Side-chain replacements in a minibinder against an SRP54-type GTP-binding domain

The target is an SRP54-type GTP-binding domain-containing protein from Actinomycetota, possibly represented here by a single domain.

Target sequence: MNGSGKTTSIAKLAHGFKNEGEKVILAAADTFRAAAVDQLKRWGERVGVEVIAHQPGGDPGAVVFDALQAAQARQAQVVIIDTAGRLHTKFNLMEELKKIKRVASRYNLSQEVLLVIDATTGQNGLAQARHFTEAVGVSEVFLAKLDGTAKGGIVLAICDELGIPIAYIGTGEQLDDIAPFDADAFVEAIFS

Starting design: GIIIVYHINPSFPRRLKRLHALIKSIAGVGSAEFILRQALKVKREVEELYEEYSRLGELTEEDIEFYKEVMREVERAIREAREEIERERRRR

This is the structural model for those sequences.
């Protein structure tokens, strides 16, 4: 699912953390897509956060290494990594994530591994995605484009089919259109 | 698409706030079995976090009160999920 709103979701996350007073660095680790690197840089300028990037085709692990070193030098509290979003096979993403995790293992950190799901694409393929999310170690979902049009089905399907909680929702096109997922607020919103 | 967020040298209240948000994300959504599994996972993580910072001597009174608040919510979620599972069995 290319174009699931991953880069916009990163921008919203970065904006949110920055507004909470945290220093954020972005890592452009989707290195084989020049457009993805360029897009992340543009979002970084717009949000007002630094983006660590190499030339297209570079090693994602090297980008993450540089981002964590920069975070240490600049005393940043958050590093958000844009991984490859295109996988014809799970093998390439898993090898990329393995490199990233090895690079990060030298630091005292906690992590969120977010799967971005576009609420407008429906429930197709969620059951098949379970093995992928377990193999990758996905901890949470970012549910993008939940602009009040989604019924409860996609939310329930994510919980039941993937077995992982929804952490964030995207609620519109602006940088501020992000919220932590609150189950009670969601139920009240879909009531009408 | 996969995004990774690294929180570097996170403080106790920052880590606990994230776990608190996770427990709020599951209440009333999904099956009772899903809620129970997630709530038990969060409980374990909150307890481990509290023990880690307690050993370091880094907990303030505010941190301890926040811990108690989150644990009450976690225990309530566990209790309610178990009750719902039992009710579902009785309806058969």
């Amino acid at each position: 699912m290319n174009g699931s709103g991953k880069t916009t979701s990163i921008a919203k996350l970065a904006h949110g953390f920055k507004n909470e007073g945290e220093k954020v660095i972005l890592a452009a680790a989707d290195t084989f897509r020049a457009a993805a690197v360029d897009q992340l840089k543009r979002w970084g300028e717009r949000v007002g956060v630094e983006v660590i990037a190499h030339q297209p085709g570079g090693d994602p692990g090297a980008v993450v290494f540089d981002a964590l070193q920069a975070a240490q030098a600049r005393q940043a509290q958050v590093v958000i990594i844009d991984t490859a979003g295109r996988l014809h096979t799970k093998f390439n993403l898993m090898e990329e994530l393995k490199k990233i995790k090895r690079v990060a293992s030298r630091y005292n950190l906690s992590q969120e591994v977010l799967l971005v799901i576009d609420a407008t694409t429906g429930q197709n393929g969620l059951a098949q995605a379970r093995h992928f999310t377990e193999a990758v170690g996905v901890s949470e979902v970012f549910l993008a484009k939940l602009d009040g049009t989604a019924k409860g089905g996609i939310v329930l399907a994510i919980c039941d089919e993937l077995g992982i909680p929804i952490a964030y929702i995207g609620t519109g096109e602006q940088l501020d259109d992000i919220a932590p997922f609150d189950a009670d607020a969601f139920v009240e919103a879909i009531f009408s | 698409g996969i995004i990774i967020v690294y929180h570097i040298n996170p403080s106790f209240p920052r880590r606990l706030k994230r776990l608190h948000a996770l427990i709020k994300s599951i209440a009333g959504v999904g099956s009772a079995e899903f809620i129970l599994r997630q709530a038990l996972k969060v409980k374990r993580e909150v307890e481990e976090l509290y023990e880690e910072y307690s050993r370091l001597g880094e907990l303030t009174e505010e941190d301890i009160e926040f811990y108690k608040e989150v644990m009450r919510e976690v225990e309530r979620a566990i209790r309610e999920a178990r009750e719902e599972i039992e009710r579902e069995r009785r309806r058969r």

The 92-residue binder inserts its N-terminal strand into the target's sheet, pairing with Val79 and Ile81 on one side and Glu112 and Leu114 on the other. Its first helix runs past target Glu22, Glu140 and Ala183, and its second rests near target Cys159 and Gly163. All structures and changes in binding described here come from calculation, not experiment. Each mutant is compared with the reference, the best design so far, and replacements always refer to the binder.

1. Ile2Gln + His7Tyr + Lys17Met + Phe34Leu is a poorer predicted binder than the starting design. Gln2 keeps its hydrogen bonds to target Thr83 but gives up the packing against Leu115 and Phe132, while Leu34, on the second helix, no longer reaches target Ile164. Tyr7 preserves the histidine's contacts, and position 17 stays unengaged. Reduced nonpolar contact is a plausible cause.

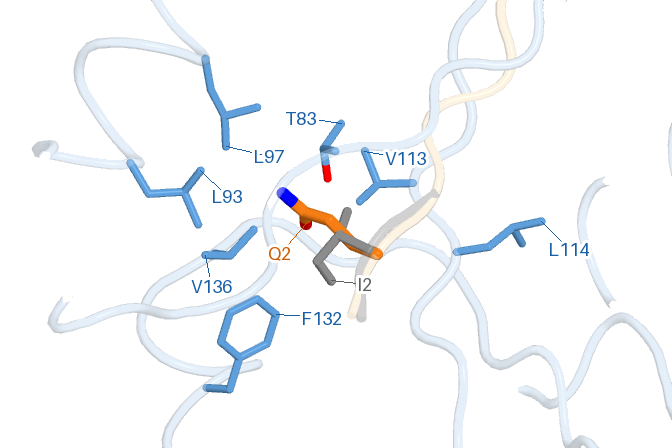
Ile2Gln near target Thr83 and Phe132, with the old side chain gray, the new one orange and target residues blue. The close-ups each come from a single predicted structure, whose polar contacts are dashed; the discussion ignores those that don't recur across predictions.

2. Gly1Arg + Ile3Lys + Tyr6Met + Ser25Asp gives a large predicted loss. Lys3 forms a salt bridge with target Asp82 but abandons side-chain contact with Lys6, Leu13 and Leu114. Met6 loses target Ile100 and Gln111, and Asp25 drops the serine's hydrogen bond to the Ile166 backbone. Placing a charge in the largely hydrophobic site around position 3 may cost more than the bridge repays.

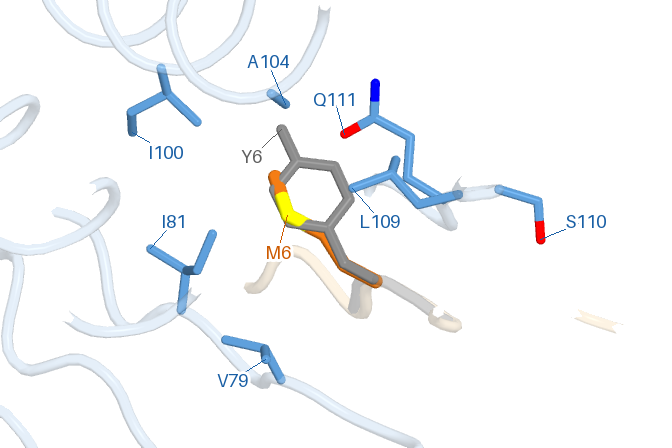
Tyr6Met among target Ile81, Ile100, Ala104 and Leu109.

3. Ile2Pro + Arg18His + Ala21Met + Phe34Tyr is favored by the calculation and becomes the reference. Pro2 exchanges target Leu115 and Phe132 for Leu93, Leu97 and Val113, and neighboring Gly1 now hydrogen-bonds to target Lys6 and Ala84 instead of Val116. On the first helix, Met21 extends to target Ala167, Tyr168 and Pro180, whereas alanine only grazed Phe181. His18 trades salt bridges for a hydrogen bond to target Glu140, and Tyr34 lacks the Ile164 contact. The new hydrophobic packing could explain the gain, although no replacement is tested alone.

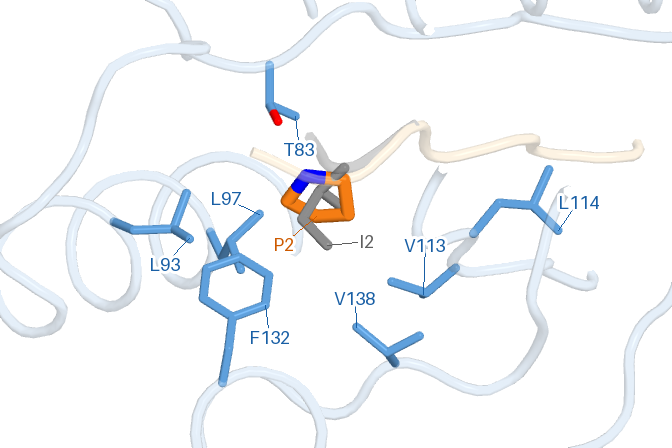
Ile2Pro beside target Thr83, Leu93, Leu97 and Val113.

4. Ile3Leu + Tyr6Trp + Arg14Pro + Gln38His is expected to hurt. Leu3 retains most of the isoleucine's partners, Trp6 spreads onto target Val64 and Leu68, and His38 keeps the hydrogen bond to Gly163. Pro14, however, forfeits the arginine's salt bridges with target Glu20 and Glu22 and may disturb the first helix, perhaps outweighing the tryptophan's added contact.

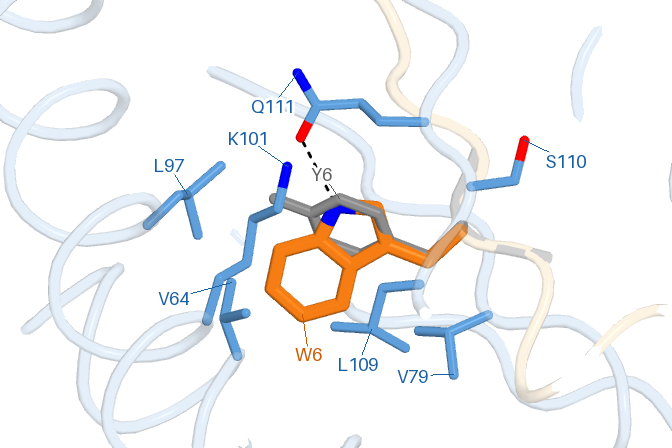
Tyr6Trp near target Val64, Val79, Leu109 and Gln111.

5. Ile4Met + Lys24Arg + Arg37Glu + Gln38Leu leaves predicted binding about the same, and the reference stays. Met4 adds contact with target Ile100, Arg24 bridges to target Asp182, and Leu38 swaps a hydrogen bond for packing against Ile164 and Pro165. Glu37 has no steady partner. Binder Ile3 meanwhile loses its packing with target Leu114, so gains and losses may cancel.

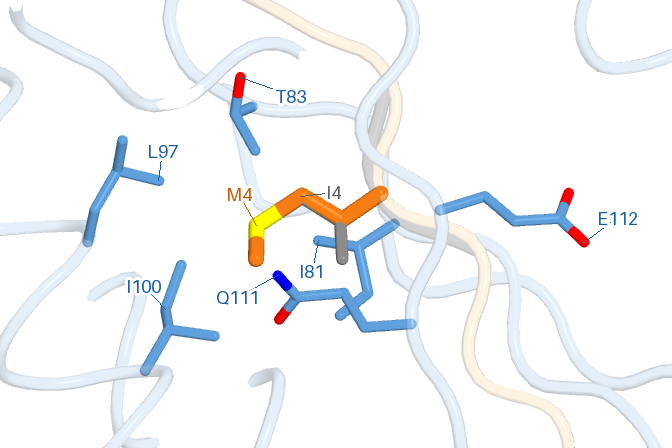
Ile4Met alongside target Ile81, Thr83 and Ile100.

6. The calculation strongly disfavors Ile4Lys + Lys17Glu + Lys24Arg + Ser25Phe. Lys4 brings a charge among target Ile81, Thr83 and Val113 without a salt bridge, and Glu17 puts an acid near target Glu20. Phe25 gains packing but loses the hydrogen bond to target Ile166, while Arg24 now makes only glancing contact with Ala183. Poorly placed charge and added bulk are both possible causes.

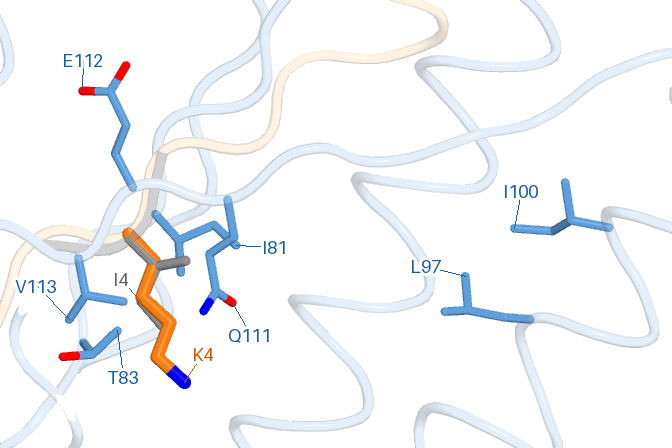
Ile4Lys near target Ile81, Thr83 and Val113.

7. A predicted loss follows from Ile4Leu + Arg14Gln + His18Val + Ile26Phe. Leu4 reaches farther, to target Ile100 and Val113, but Phe26 finds little to rest on. Gln14 makes only a hydrogen bond to target Glu22 in place of the salt bridges, and Val18 cannot hydrogen-bond to Glu140. The first helix thus appears less well matched to these acidic residues.

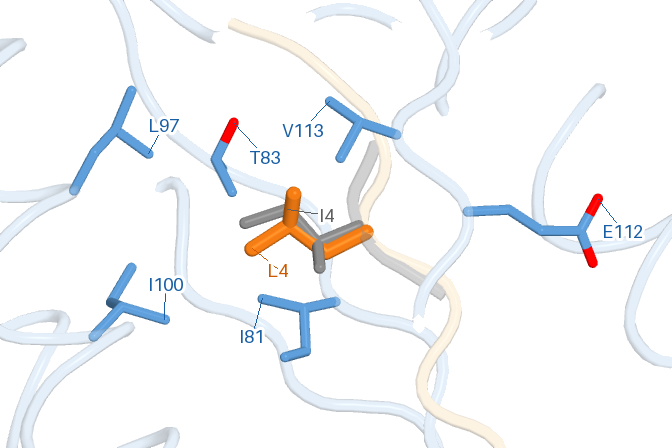
Ile4Leu with target Ile81, Thr83, Ile100 and Val113.

8. Gly1Asn + Arg15Ala + Leu22Val + Tyr34Glu is a much poorer predicted binder. Asn1 touches target Gly85 but loses the terminal hydrogen bonds to Lys6 and Ala84. The shorter Val22 scarcely reaches target Glu140 and Pro165, and Glu34 gives up the ring's packing against Cys159 and Gly163. Arg15 had little contact to lose. The setback probably reflects loosening at several separate sites.

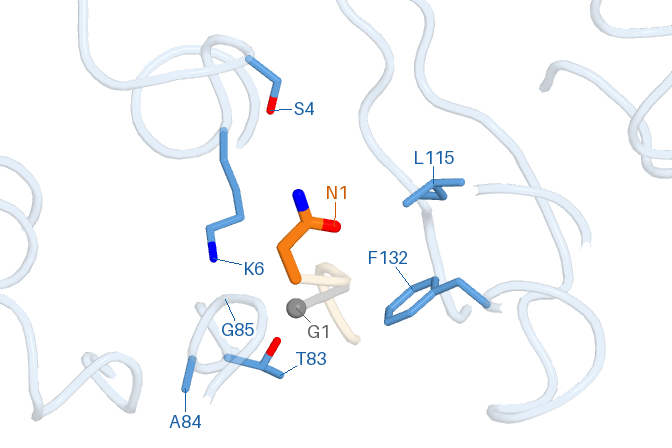
Gly1Asn near target Lys6, Ala84 and Gly85.

9. Ile3Val + Asn9Ser + His18Phe + Val29Ala is expected to hurt considerably. Shortened by one carbon, Val3 keeps its backbone pairing but stops packing against target Leu13, Leu114 and Val116. Ser9 and Phe18 lose side-chain hydrogen bonds to target Asn108 and Glu140, respectively, and Ala29 only brushes Ala183. An underfilled pocket at position 3 is a likely contributor.

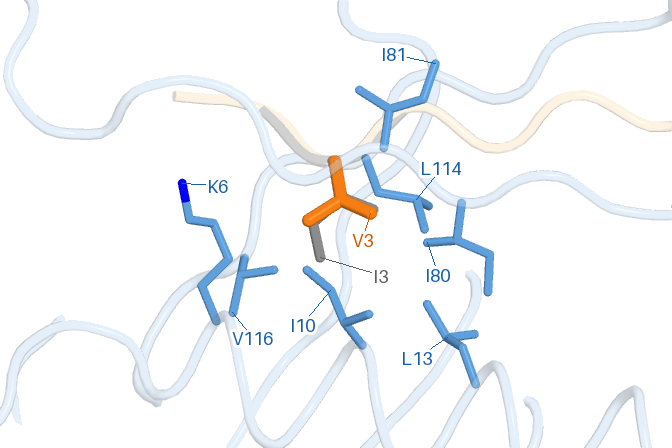
Ile3Val among target Ile10, Leu13, Leu114 and Val116.

10. Pro2Lys + Ile4Met + Val5Arg + Pro10Ser brings a large predicted loss. Lys2 adds hydrogen bonding to target Thr83 but leaves Leu93, and binder Gly1 returns to Val116. Arg5 gains polar contacts with target Glu112 and Tyr168 while losing Ile80. Since Met4 appeared in the neutral fifth mutant, suspicion falls more on the charges introduced into nonpolar surroundings.

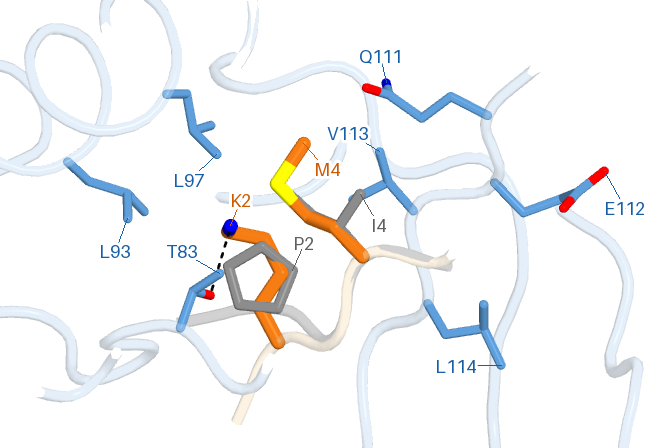
Pro2Lys and Ile4Met near target Thr83, Leu93, Leu97 and Val113.

11. Val5Phe + His7Gln + Lys24Tyr + Ser31Asp is heavily disfavored by the calculation. Phe5 touches more of the target, including Val78, yet binder Ile3 loses its packing with target Leu13 and Leu114, suggesting that the ring crowds the strand. Gln7 gives up both the contact with target Phe17 and the hydrogen bond to Glu112. Tyr24 and Asp31 add no contacts.

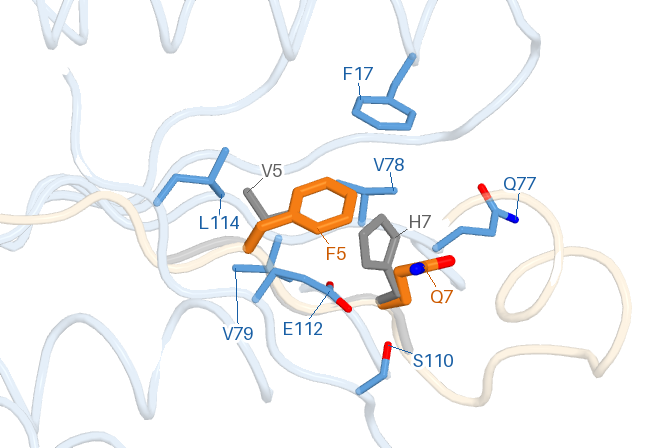
Val5Phe and His7Gln beside target Phe17, Val78 and Glu112.

12. Asn9Gly + Lys24Arg + Gln38Asn + Arg92Gln yields a predicted gain and becomes the reference. Arg24 adds a salt bridge with target Asp182, and binder Lys17 and Val29 engage target Glu20 and Cys159, respectively. Gly9 keeps only backbone bonding to target Asn108, Asn38 preserves the bond to Gly163, and Gln92 has no steady contact. The Asp182 bridge may help, but it also formed in the neutral fifth mutant, so the contacts do not fully explain the gain.

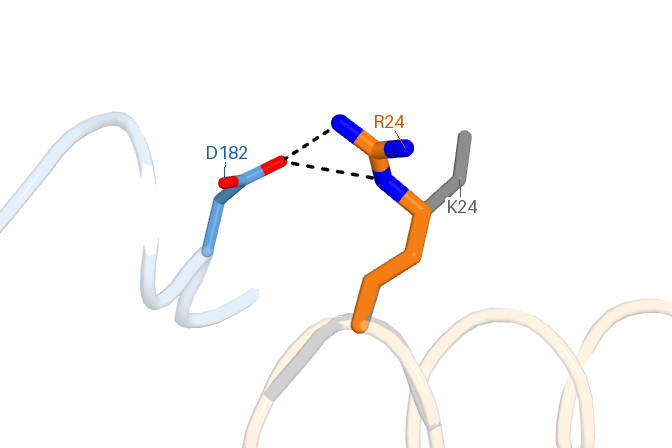
Lys24Arg beside target Asp182.

13. For Ile3Val + Arg14Ala + Arg15Ile + Tyr34Glu, the predicted loss is large. Val3 again falls short of target Leu13 and Val116, and Ala14 removes the salt bridge with target Glu22. Glu34 surrenders the tyrosine's packing and the hydrogen bond to target Ile164 seen in this reference. With position 15 barely involved, the other replacements are the likelier causes.

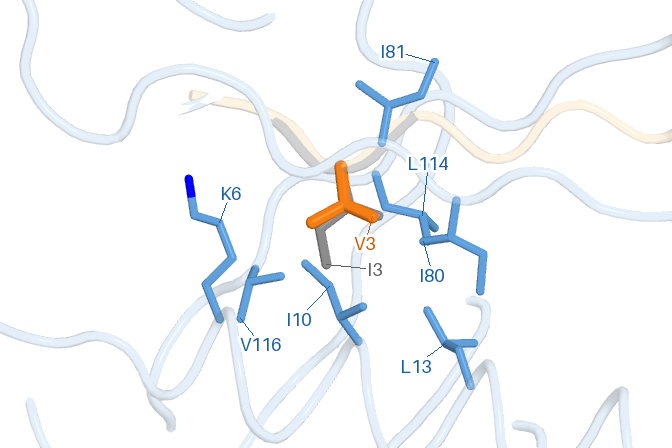
Ile3Val facing target Lys6, Ile10, Leu13 and Val116.

14. Val5His + Tyr6Trp + Lys17Asn + Ser25Arg makes a far poorer predicted binder. Trp6 again broadens its contacts, but the more polar His5 loses target Ile80, and Asn17 loses the bridge to Glu20. Arg25 trades the hydrogen bond to target Ile166 for a bridge to Glu140. Binder Ile3 and His7 also shed contacts, which suggests a less well seated strand.

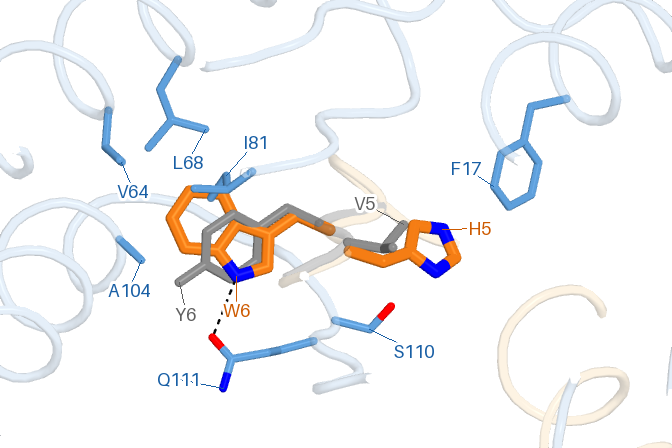
Tyr6Trp and Val5His near target Phe17, Val64, Leu68 and Ile81.

15. Ile3Thr + Ile4Arg + Val5Thr + His7Glu is disfavored by the calculation. The strand's backbone pairing survives, but Thr3 packs only against target Ile10, Thr5 loses Ile80, and Glu7 no longer hydrogen-bonds to Glu112. Arg4 reaches target His88 and forms a salt bridge with Glu96, which may partly offset the lost hydrophobic contact.

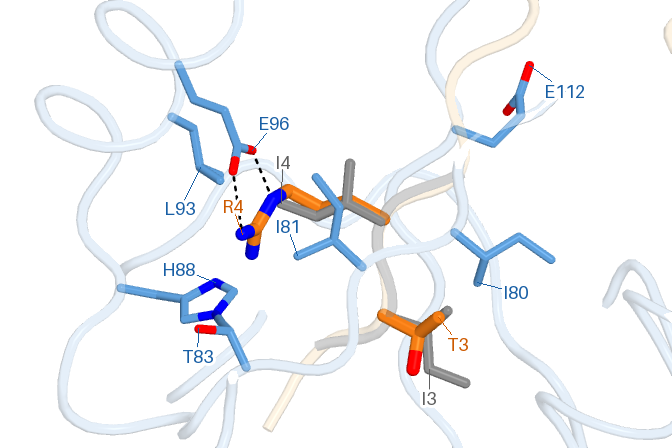
Ile4Arg and Ile3Thr with target Ile80, Ile81, His88 and Glu96.

16. Ile3Val + Ile4Thr + Arg15His + Asn38Leu is expected to hurt greatly. Val3 once more leaves target Leu13, Leu114 and Val116, while Thr4 exchanges packing against Ile81 and Thr83 for Gln111. His15 remains peripheral, and Leu38 repeats the contacts it made in the neutral fifth mutant. Smaller side chains on both faces of the strand probably account for much of the loss.

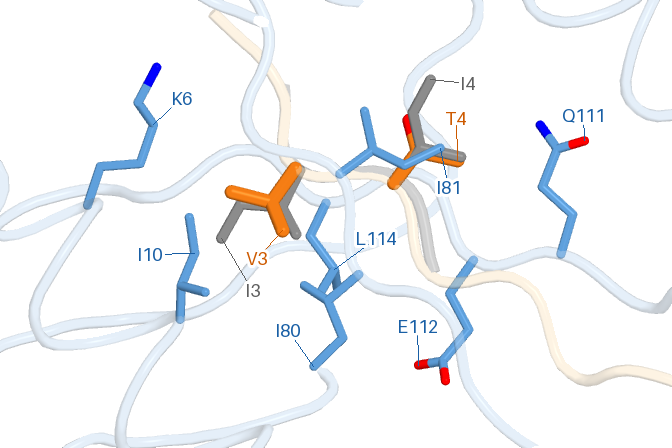
Ile3Val and Ile4Thr near target Ile10, Ile81, Gln111 and Leu114.

The best design is the twelfth mutant, a better predicted binder than the start, with a confidently modelled interface. It carries Ile2Pro + Asn9Gly + Arg18His + Ala21Met + Lys24Arg + Phe34Tyr + Gln38Asn + Arg92Gln.

Final design: GPIIVYHIGPSFPRRLKHLHMLIRSIAGVGSAEYILRNALKVKREVEELYEEYSRLGELTEEDIEFYKEVMREVERAIREAREEIERERRRQ

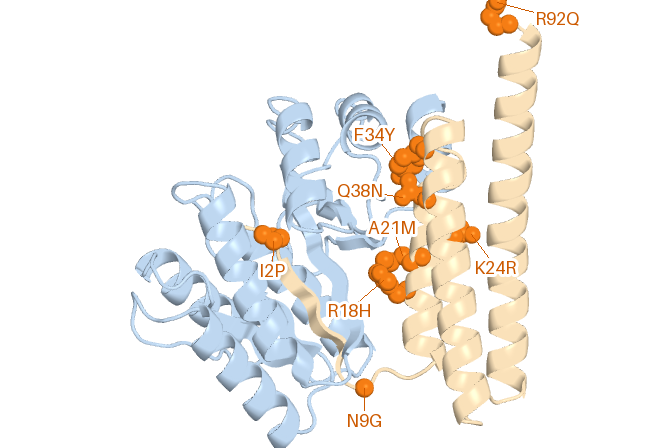
The final complex, with the target pale blue, the binder pale orange and side chains that differ from the start as orange spheres.

Although the replacements were always tested in groups, the predictions favor a paired N-terminal strand with closely fitting, mostly hydrophobic side chains. Gly1 and Pro2 seat its tip, Ile3 fills the pocket formed by target Ile10, Leu13, Leu114 and Val116, and Ile4 covers Ile81, where methionine may also serve. Val5 and His7 lie against target Phe17, and Tyr6 against Ile100 and Leu109.

Beyond the strand, the favored design offers basic or hydrogen-bonding side chains to the target's acids: Arg14 to Glu22, Lys17 to Glu20, His18 to Glu140 and Arg24 to Asp182. It places Met21 against target Tyr168, Leu22 against Pro165, a small hydrogen-bonding Ser25 at Ile166, and Val29 and an aromatic residue 34 against Cys159. The predictions argue against charges at positions 2 to 5, shortening Ile3, enlarging Val5 or Ser25, removing Arg14 and placing glutamate at position 34, even where a new contact is gained in exchange.